Designing a minibinder against a WXG100 family protein

The target was a WXG100 family type VII secretion target from Planctomycetota.

Target sequence: MHFQMDVTPAVSPPAAAPAAVPDPNAETNALLRQLLEVQREHLAYMRAVHDANARWRAFVARWQEEFPELAASCREAVPLLERSYGALIAELGEYLRQQGAGALDNDFSLQEFLDRFGMRLAQLGTILNLVAPLAEAAGSQGEAS

Starting binder sequence: SPDEERDERIIDRLQERFDREDEPLGEELLAQIGGGDDSEAFAEQFQVEVDRARRQMRGIMRRILRDVRNS

Here is the predicted structure of the unmutated complex.
Amino acid sequence: MHFQMDVTPAVSPPAAAPAAVPDPNAETNALLRQLLEVQREHLAYMRAVHDANARWRAFVARWQEEFPELAASCREAVPLLERSYGALIAELGEYLRQQGAGALDNDFSLQEFLDRFGMRLAQLGTILNLVAPLAEAAGSQGEAS
Amino acid sequence: SPDEERDERIIDRLQERFDREDEPLGEELLAQIGGGDDSEAFAEQFQVEVDRARRQMRGIMRRILRDVRNS
Repeated sequence: MHFQMDVTPAVSPPAAAPAAVPDPNAETNALLRQLLEVQREHLAYMRAVHDANARWRAFVARWQEEFPELAASCREAVPLLERSYGALIAELGEYLRQQGAGALDNDFSLQEFLDRFGMRLAQLGTILNLVAPLAEAAGSQGEAS
Repeated sequence: SPDEERDERIIDRLQERFDREDEPLGEELLAQIGGGDDSEAFAEQFQVEVDRARRQMRGIMRRILRDVRNS
């Protein structure tokens, strides 16, 4: 196996109009650099996800130490929130079934629907998704005791 | 299909409302947490959970609208 040592200075613009045949080692090195850059970006992304998860876990741990009653309350709240969210979905489905297939075809009925259900559906879903991980963390610590 | 396109337009209107309502919710919750590293960690997670809730809402609404049409 032969190594070709080229100690070449870095040049910002590539040399214009080389008269020679393309160097296959230069093309291979360029592709390898591109591959390494993609792998570096992948690693940075995975590290960012890992670091965000670590910050979240540290926040939950501090929060549970400072507010232990709230962590227990989150664990009790999850099944109630899940039932409330399920009940909201059932109420929404029944409302649409009673109004019929054309219930949302006109602008007034659509706006009334959005006003009646839109905020509840959005906020309850988001709150449940926030509370459930906190309840899981609290349950894990409770089990350890 | 025309029915699916109609349903997606309804769901898009609901998502616009969803996005509008979640921004003030996030700001209010951040105010309760305070500043510093905890506020940053919460803001990152809040965005993740909002995105997930948005996808859940869209899926649920597709199912409901389809079920109503078929009943």

All structures and outcomes described here were computed rather than measured.

The first variant combined E21D and A53I. In silico, its affinity declined sharply relative to the starting design, which remained the current lead. The binder's Glu21, on helix 1, had rested against target Met119, and its Ala53, on helix 2, against target Gly125. The variant could not be placed reliably on the target. Alanine opposite glycine lets helices approach closely, so a branched isoleucine may have wedged them apart, although the shorter reach of aspartate could also have contributed.

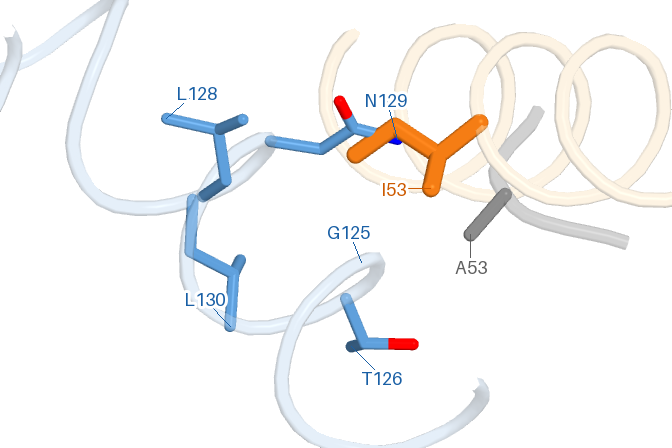
A53I overlaid on the earlier pose near target Gly125, Thr126, Leu128, Asn129 and Leu130, with the old side chain gray, the new one orange and target residues blue. Throughout, dashed lines are the polar contacts of just the one model drawn; the discussion ignores those that don't recur across predictions.

Predicted affinity after F46L stood far below that of the current lead. Phe46, on the binder's second helix, had covered target Thr126 and Leu130, and no dependable binding mode emerged with leucine. Since leucine is also hydrophobic, the size or flat shape of the ring probably mattered.

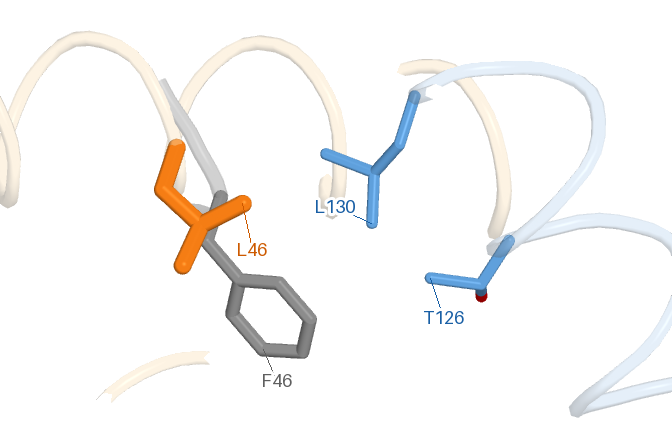
F46L overlaid on the earlier pose, beside target Thr126 and Leu130.

With A41Q and R52Q, the modelled affinity of the binder fell. On helix 2, Ala41 had sat against target Arg55, while Arg52 had touched and hydrogen-bonded to target Asn129. The new contacts were uncertain. Glutamine may have been too bulky at the first site or too short at the second, and the pair did not separate these possibilities.

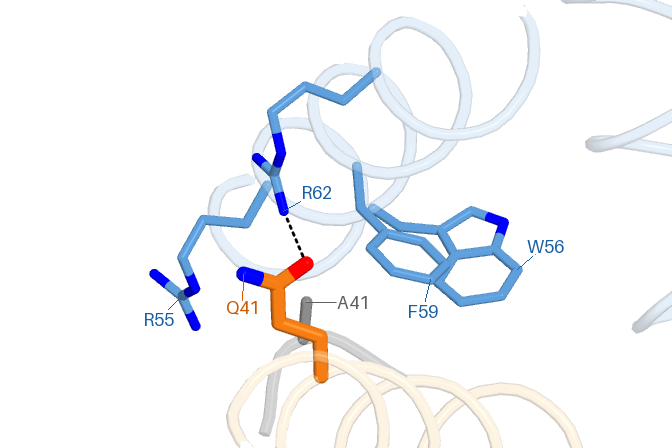
A41Q with target Arg55, Trp56, Phe59 and Arg62.

The computed affinity of the D38S and I60L variant declined steeply from that of the current lead. Binder Asp38 had contacted target Phe59 and formed a salt bridge with target Arg62. Further along helix 2, Ile60 had met the target's Tyr85 and Ile89. Serine cannot supply the charge, and leucine branches at a different carbon from isoleucine, so either edit might explain why the variant lacked a convincing placement.

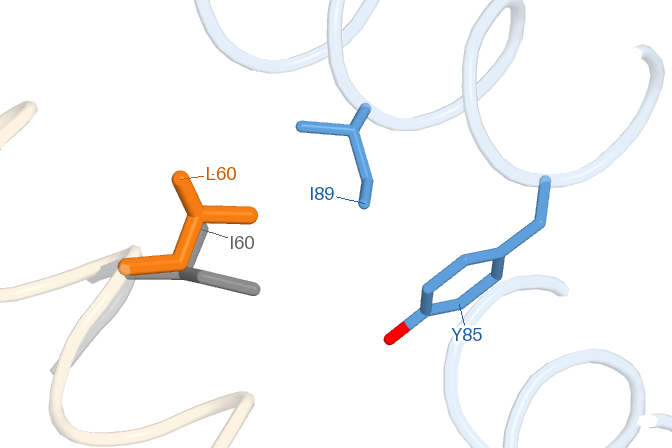
I60L with target Tyr85 and Ile89.

After F46N, M61F and L65M, all on helix 2, expected affinity stood well below that of the current lead, and the binding geometry was unresolved. Binder Met61 had lain against target Leu92 and Phe113, while Leu65 had only grazed target Leu96 and Leu104. Replacing the Phe46 ring with a small polar amide was a plausible cause, given the F46L result, but the other edits could not be cleared.

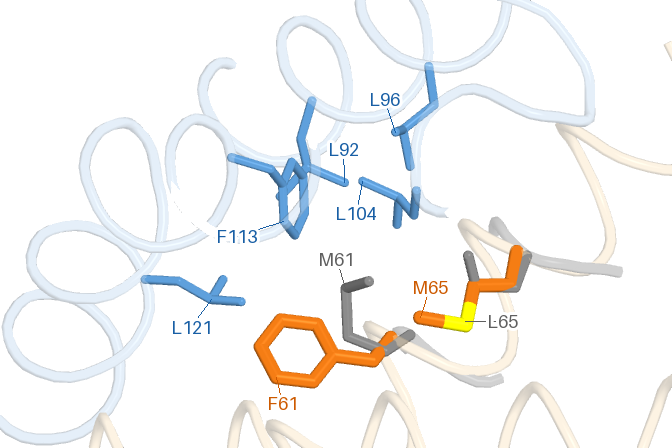
M61F and L65M overlaid on the earlier pose, among target Leu92, Leu96, Leu104, Phe113 and Leu121.

With P24K, predicted affinity rose greatly, and this variant became the current lead. Neither proline nor lysine at this helix 1 position made a consistent contact with the target, but the neighbouring Leu25 gained one with target Ile127. Proline lacks the backbone amide hydrogen used in helical hydrogen bonding, so its removal may have let the helix settle and present Leu25 better.

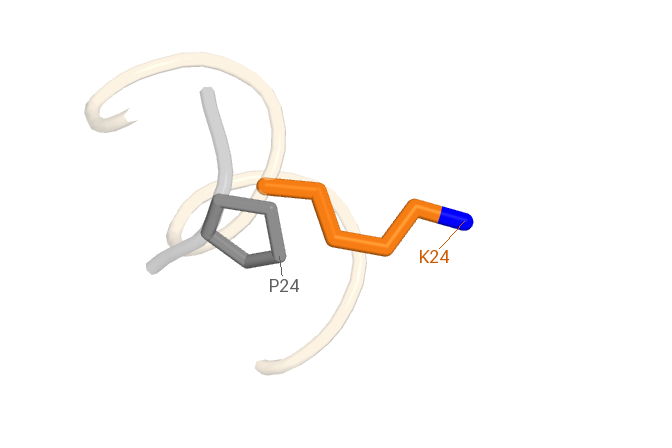
P24K, with no target residue near enough to be drawn.

In silico, the F42K variant's affinity dropped far below that of the current lead. Phe42, on binder helix 2, had only brushed target Trp56, yet lysine left the complex poorly defined. So light a contact did not explain the loss. The ring may have supported the binder's own fold, or a charge may have been unwelcome beside a hydrophobic patch.

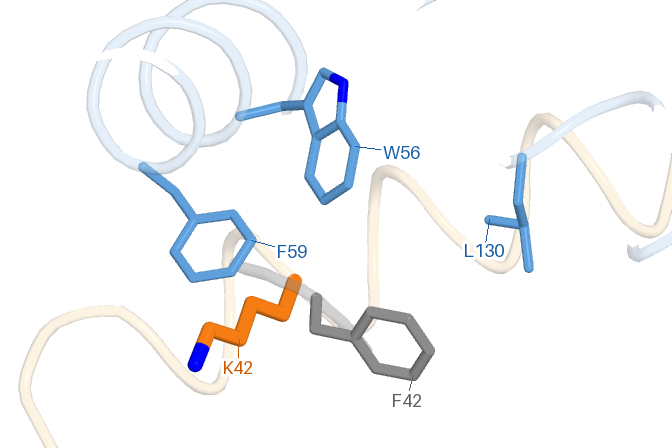
F42K overlaid on the earlier pose, near target Trp56, Phe59 and Leu130.

Modelled affinity after L25V was much lower than that of the current lead. From helix 1, Leu25 had reached the target's Gln123, Thr126 and Ile127, whereas the valine variant had no trustworthy fit. Valine is shorter and less comfortable in a helix, so it probably could not span the same surface.

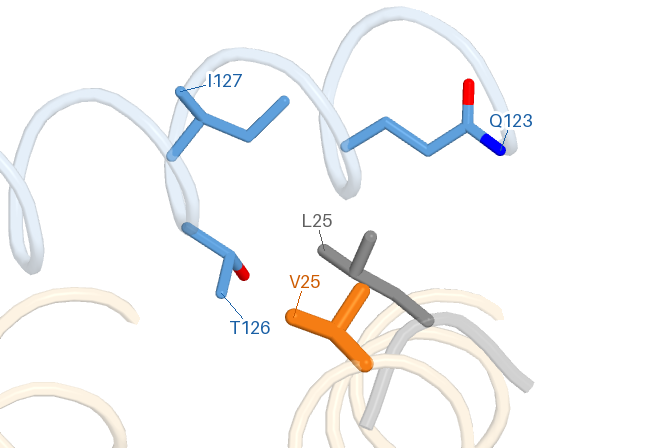
L25V with target Gln123, Thr126 and Ile127.

With L65G, computed affinity fell heavily, and no clear bound arrangement remained. Binder Leu65 had made only glancing contact with target Leu96 and Leu104, which hardly accounted for the result. Glycine removes the side chain and loosens the backbone, and so may have destabilized this end of helix 2.

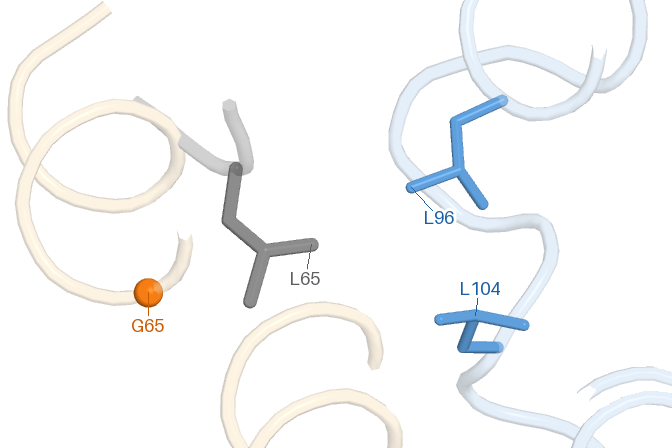
L65G overlaid on the earlier pose, near target Leu96 and Leu104.

The predicted affinity of the E21T and M61V variant improved over the current lead, and both edits were carried forward. Where binder Glu21 had touched only target Met119, threonine also met target Ala122 and Gln123. Binder Val61 drew back, losing target Phe113 and scarcely reaching target Leu92. Elsewhere, binder Ile10 and Met57 gained contacts with target Leu110 and Leu121 respectively, and binder Arg17 gained a hydrogen bond to target Gln111, while the binder's Arg6 and Arg13 lost some packing. The benefit may have come from this broader resettling, and neither edit could be credited alone.

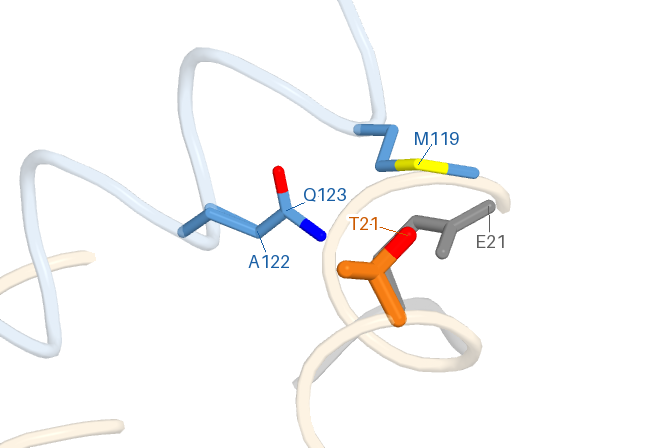
E21T with target Met119, Ala122 and Gln123.

Expected affinity after T21E, D22A and Q45R stood above that of the current lead, so this variant replaced it. Binder Glu21 was again limited to target Met119. Ala22 gave up aspartate's hydrogen bond to target Thr126 and just skimmed target Ala122, and Arg45 lay against target Trp56 as glutamine had. Binder Arg13, Leu25 and Val50 picked up contacts with target Leu110, Gln123 and Thr126 respectively, while the recent gains at binder Ile10 and Arg17 disappeared. Alanine may have steadied helix 1, and arginine can interact favorably with an aromatic ring, but neither effect was isolated.

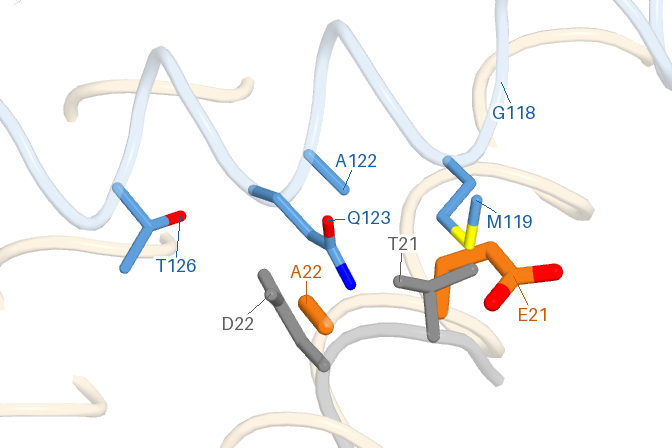
T21E and D22A with target Gly118, Met119, Ala122, Gln123 and Thr126.

With L14K, L25I and E49M, modelled affinity fell sharply, and the binder's position became uncertain. Its Leu14 had nestled among target Phe113, Leu114 and Leu121, a hydrophobic setting likely to disfavor lysine. However, isoleucine also reshaped the sensitive position 25, and methionine replaced Glu49, which had contacted target Asn129 and Leu130 and made a backbone hydrogen bond with the former. Any of these could have contributed.

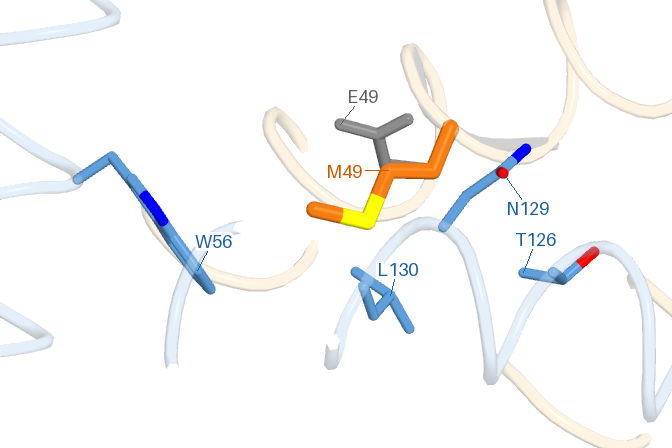
E49M overlaid on the earlier pose, near target Trp56, Thr126, Asn129 and Leu130.

In silico, the R52L variant's affinity was on par with the current lead, and the edit was not kept. Leucine leaned on target Asn129 from helix 2 as arginine had, although binder Arg17 lost its contact with target Leu114. A positive charge at position 52 therefore seemed dispensable in this background.

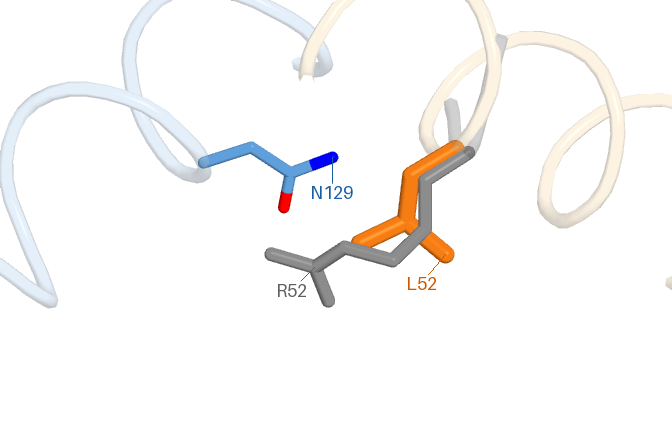
R52L with target Asn129.

Computed affinity after L14V and I60F stood far below that of the current lead. Binder Val14 kept target Phe113 and Leu114 but no longer reached Leu121, while binder Phe60 stayed against target Tyr85 and Ile89. Binder Arg13 traded its contact with target Leu114 for a salt bridge to target Asp107, and binder Ala53 gained target Thr126. An underfilled site at position 14 or crowding at position 60 may have outweighed those additions.

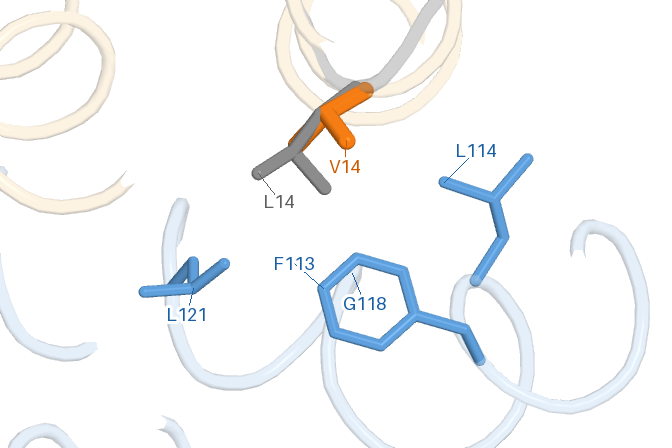
L14V with target Phe113, Leu114, Gly118 and Leu121.

With R17M, R45Q and R52M, predicted affinity fell steeply, leaving no reliable view of the new contacts. Binder Arg17 had rested on target Leu114 and formed a salt bridge with target Asp115, while the other two arginines had met target Trp56 and Asn129. Earlier leads had carried Gln45, and position 52 had tolerated leucine, so the lost salt bridge was the likeliest cause, though it was not tested alone.

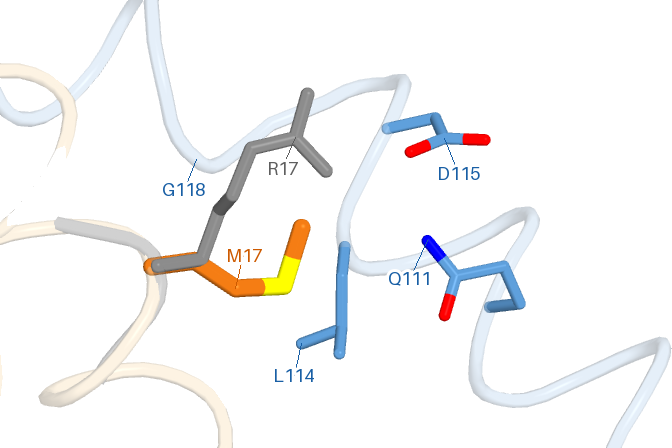
R17M overlaid on the earlier pose, near target Gln111, Leu114, Asp115 and Gly118.

The modelled affinity of the I33V variant was about level with the current lead, which was retained. Both side chains met target Phe59 from helix 1, suggesting that isoleucine's extra carbon added little there.

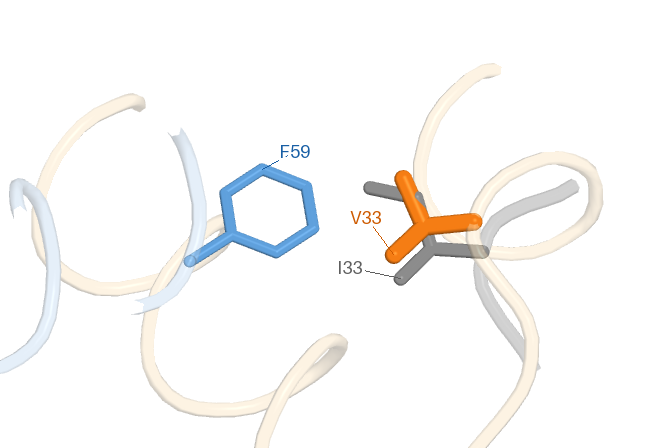
I33V with target Phe59.

The best design overall came from the T21E, D22A and Q45R variant. With position 21 back at glutamate, it differed from the start by P24K, M61V, D22A and Q45R. Its predicted binding was far better than that of the starting design, and its interface was modelled with confidence.

Final binder sequence: SPDEERDERIIDRLQERFDREAEKLGEELLAQIGGGDDSEAFAERFQVEVDRARRQMRGIVRRILRDVRNS

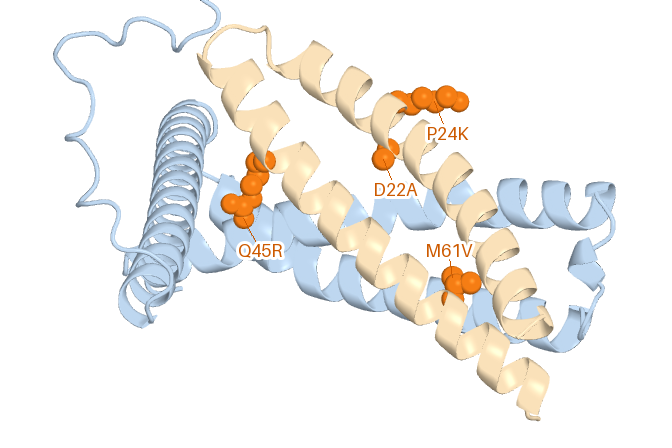
The whole final complex, with the target pale blue, the binder pale orange and the side chains that differ from the start shown as orange spheres.

The predictions favored a binder that laid closely fitting hydrophobic side chains along the target's helices. The clearest cases were an aromatic ring at binder position 46, over target Thr126 and Leu130, and leucine at 25, against target Gln123, Thr126 and Ile127. Binder Phe42 and Leu65, which ended up against target Trp56 and Leu96, also mattered more than their early contacts implied. Combined edits suggested, less firmly, keeping leucine at 14 for the patch around target Phe113, a small residue at 53 opposite target Gly125, and isoleucine at 60 for target Tyr85 and Ile89.

Around that core, the favored design paired binder Arg6, Arg17, Asp38 and Glu44 with target Asp105, Asp115, Arg62 and Arg55 respectively, although none of these salt bridges was probed on its own. Binder positions 33 and 52 offered some latitude, accepting valine and leucine. The predictions argued against proline at 24, glycine at 65, lysine in place of the ring at 42, and smaller side chains at 25 or 46, even hydrophobic ones.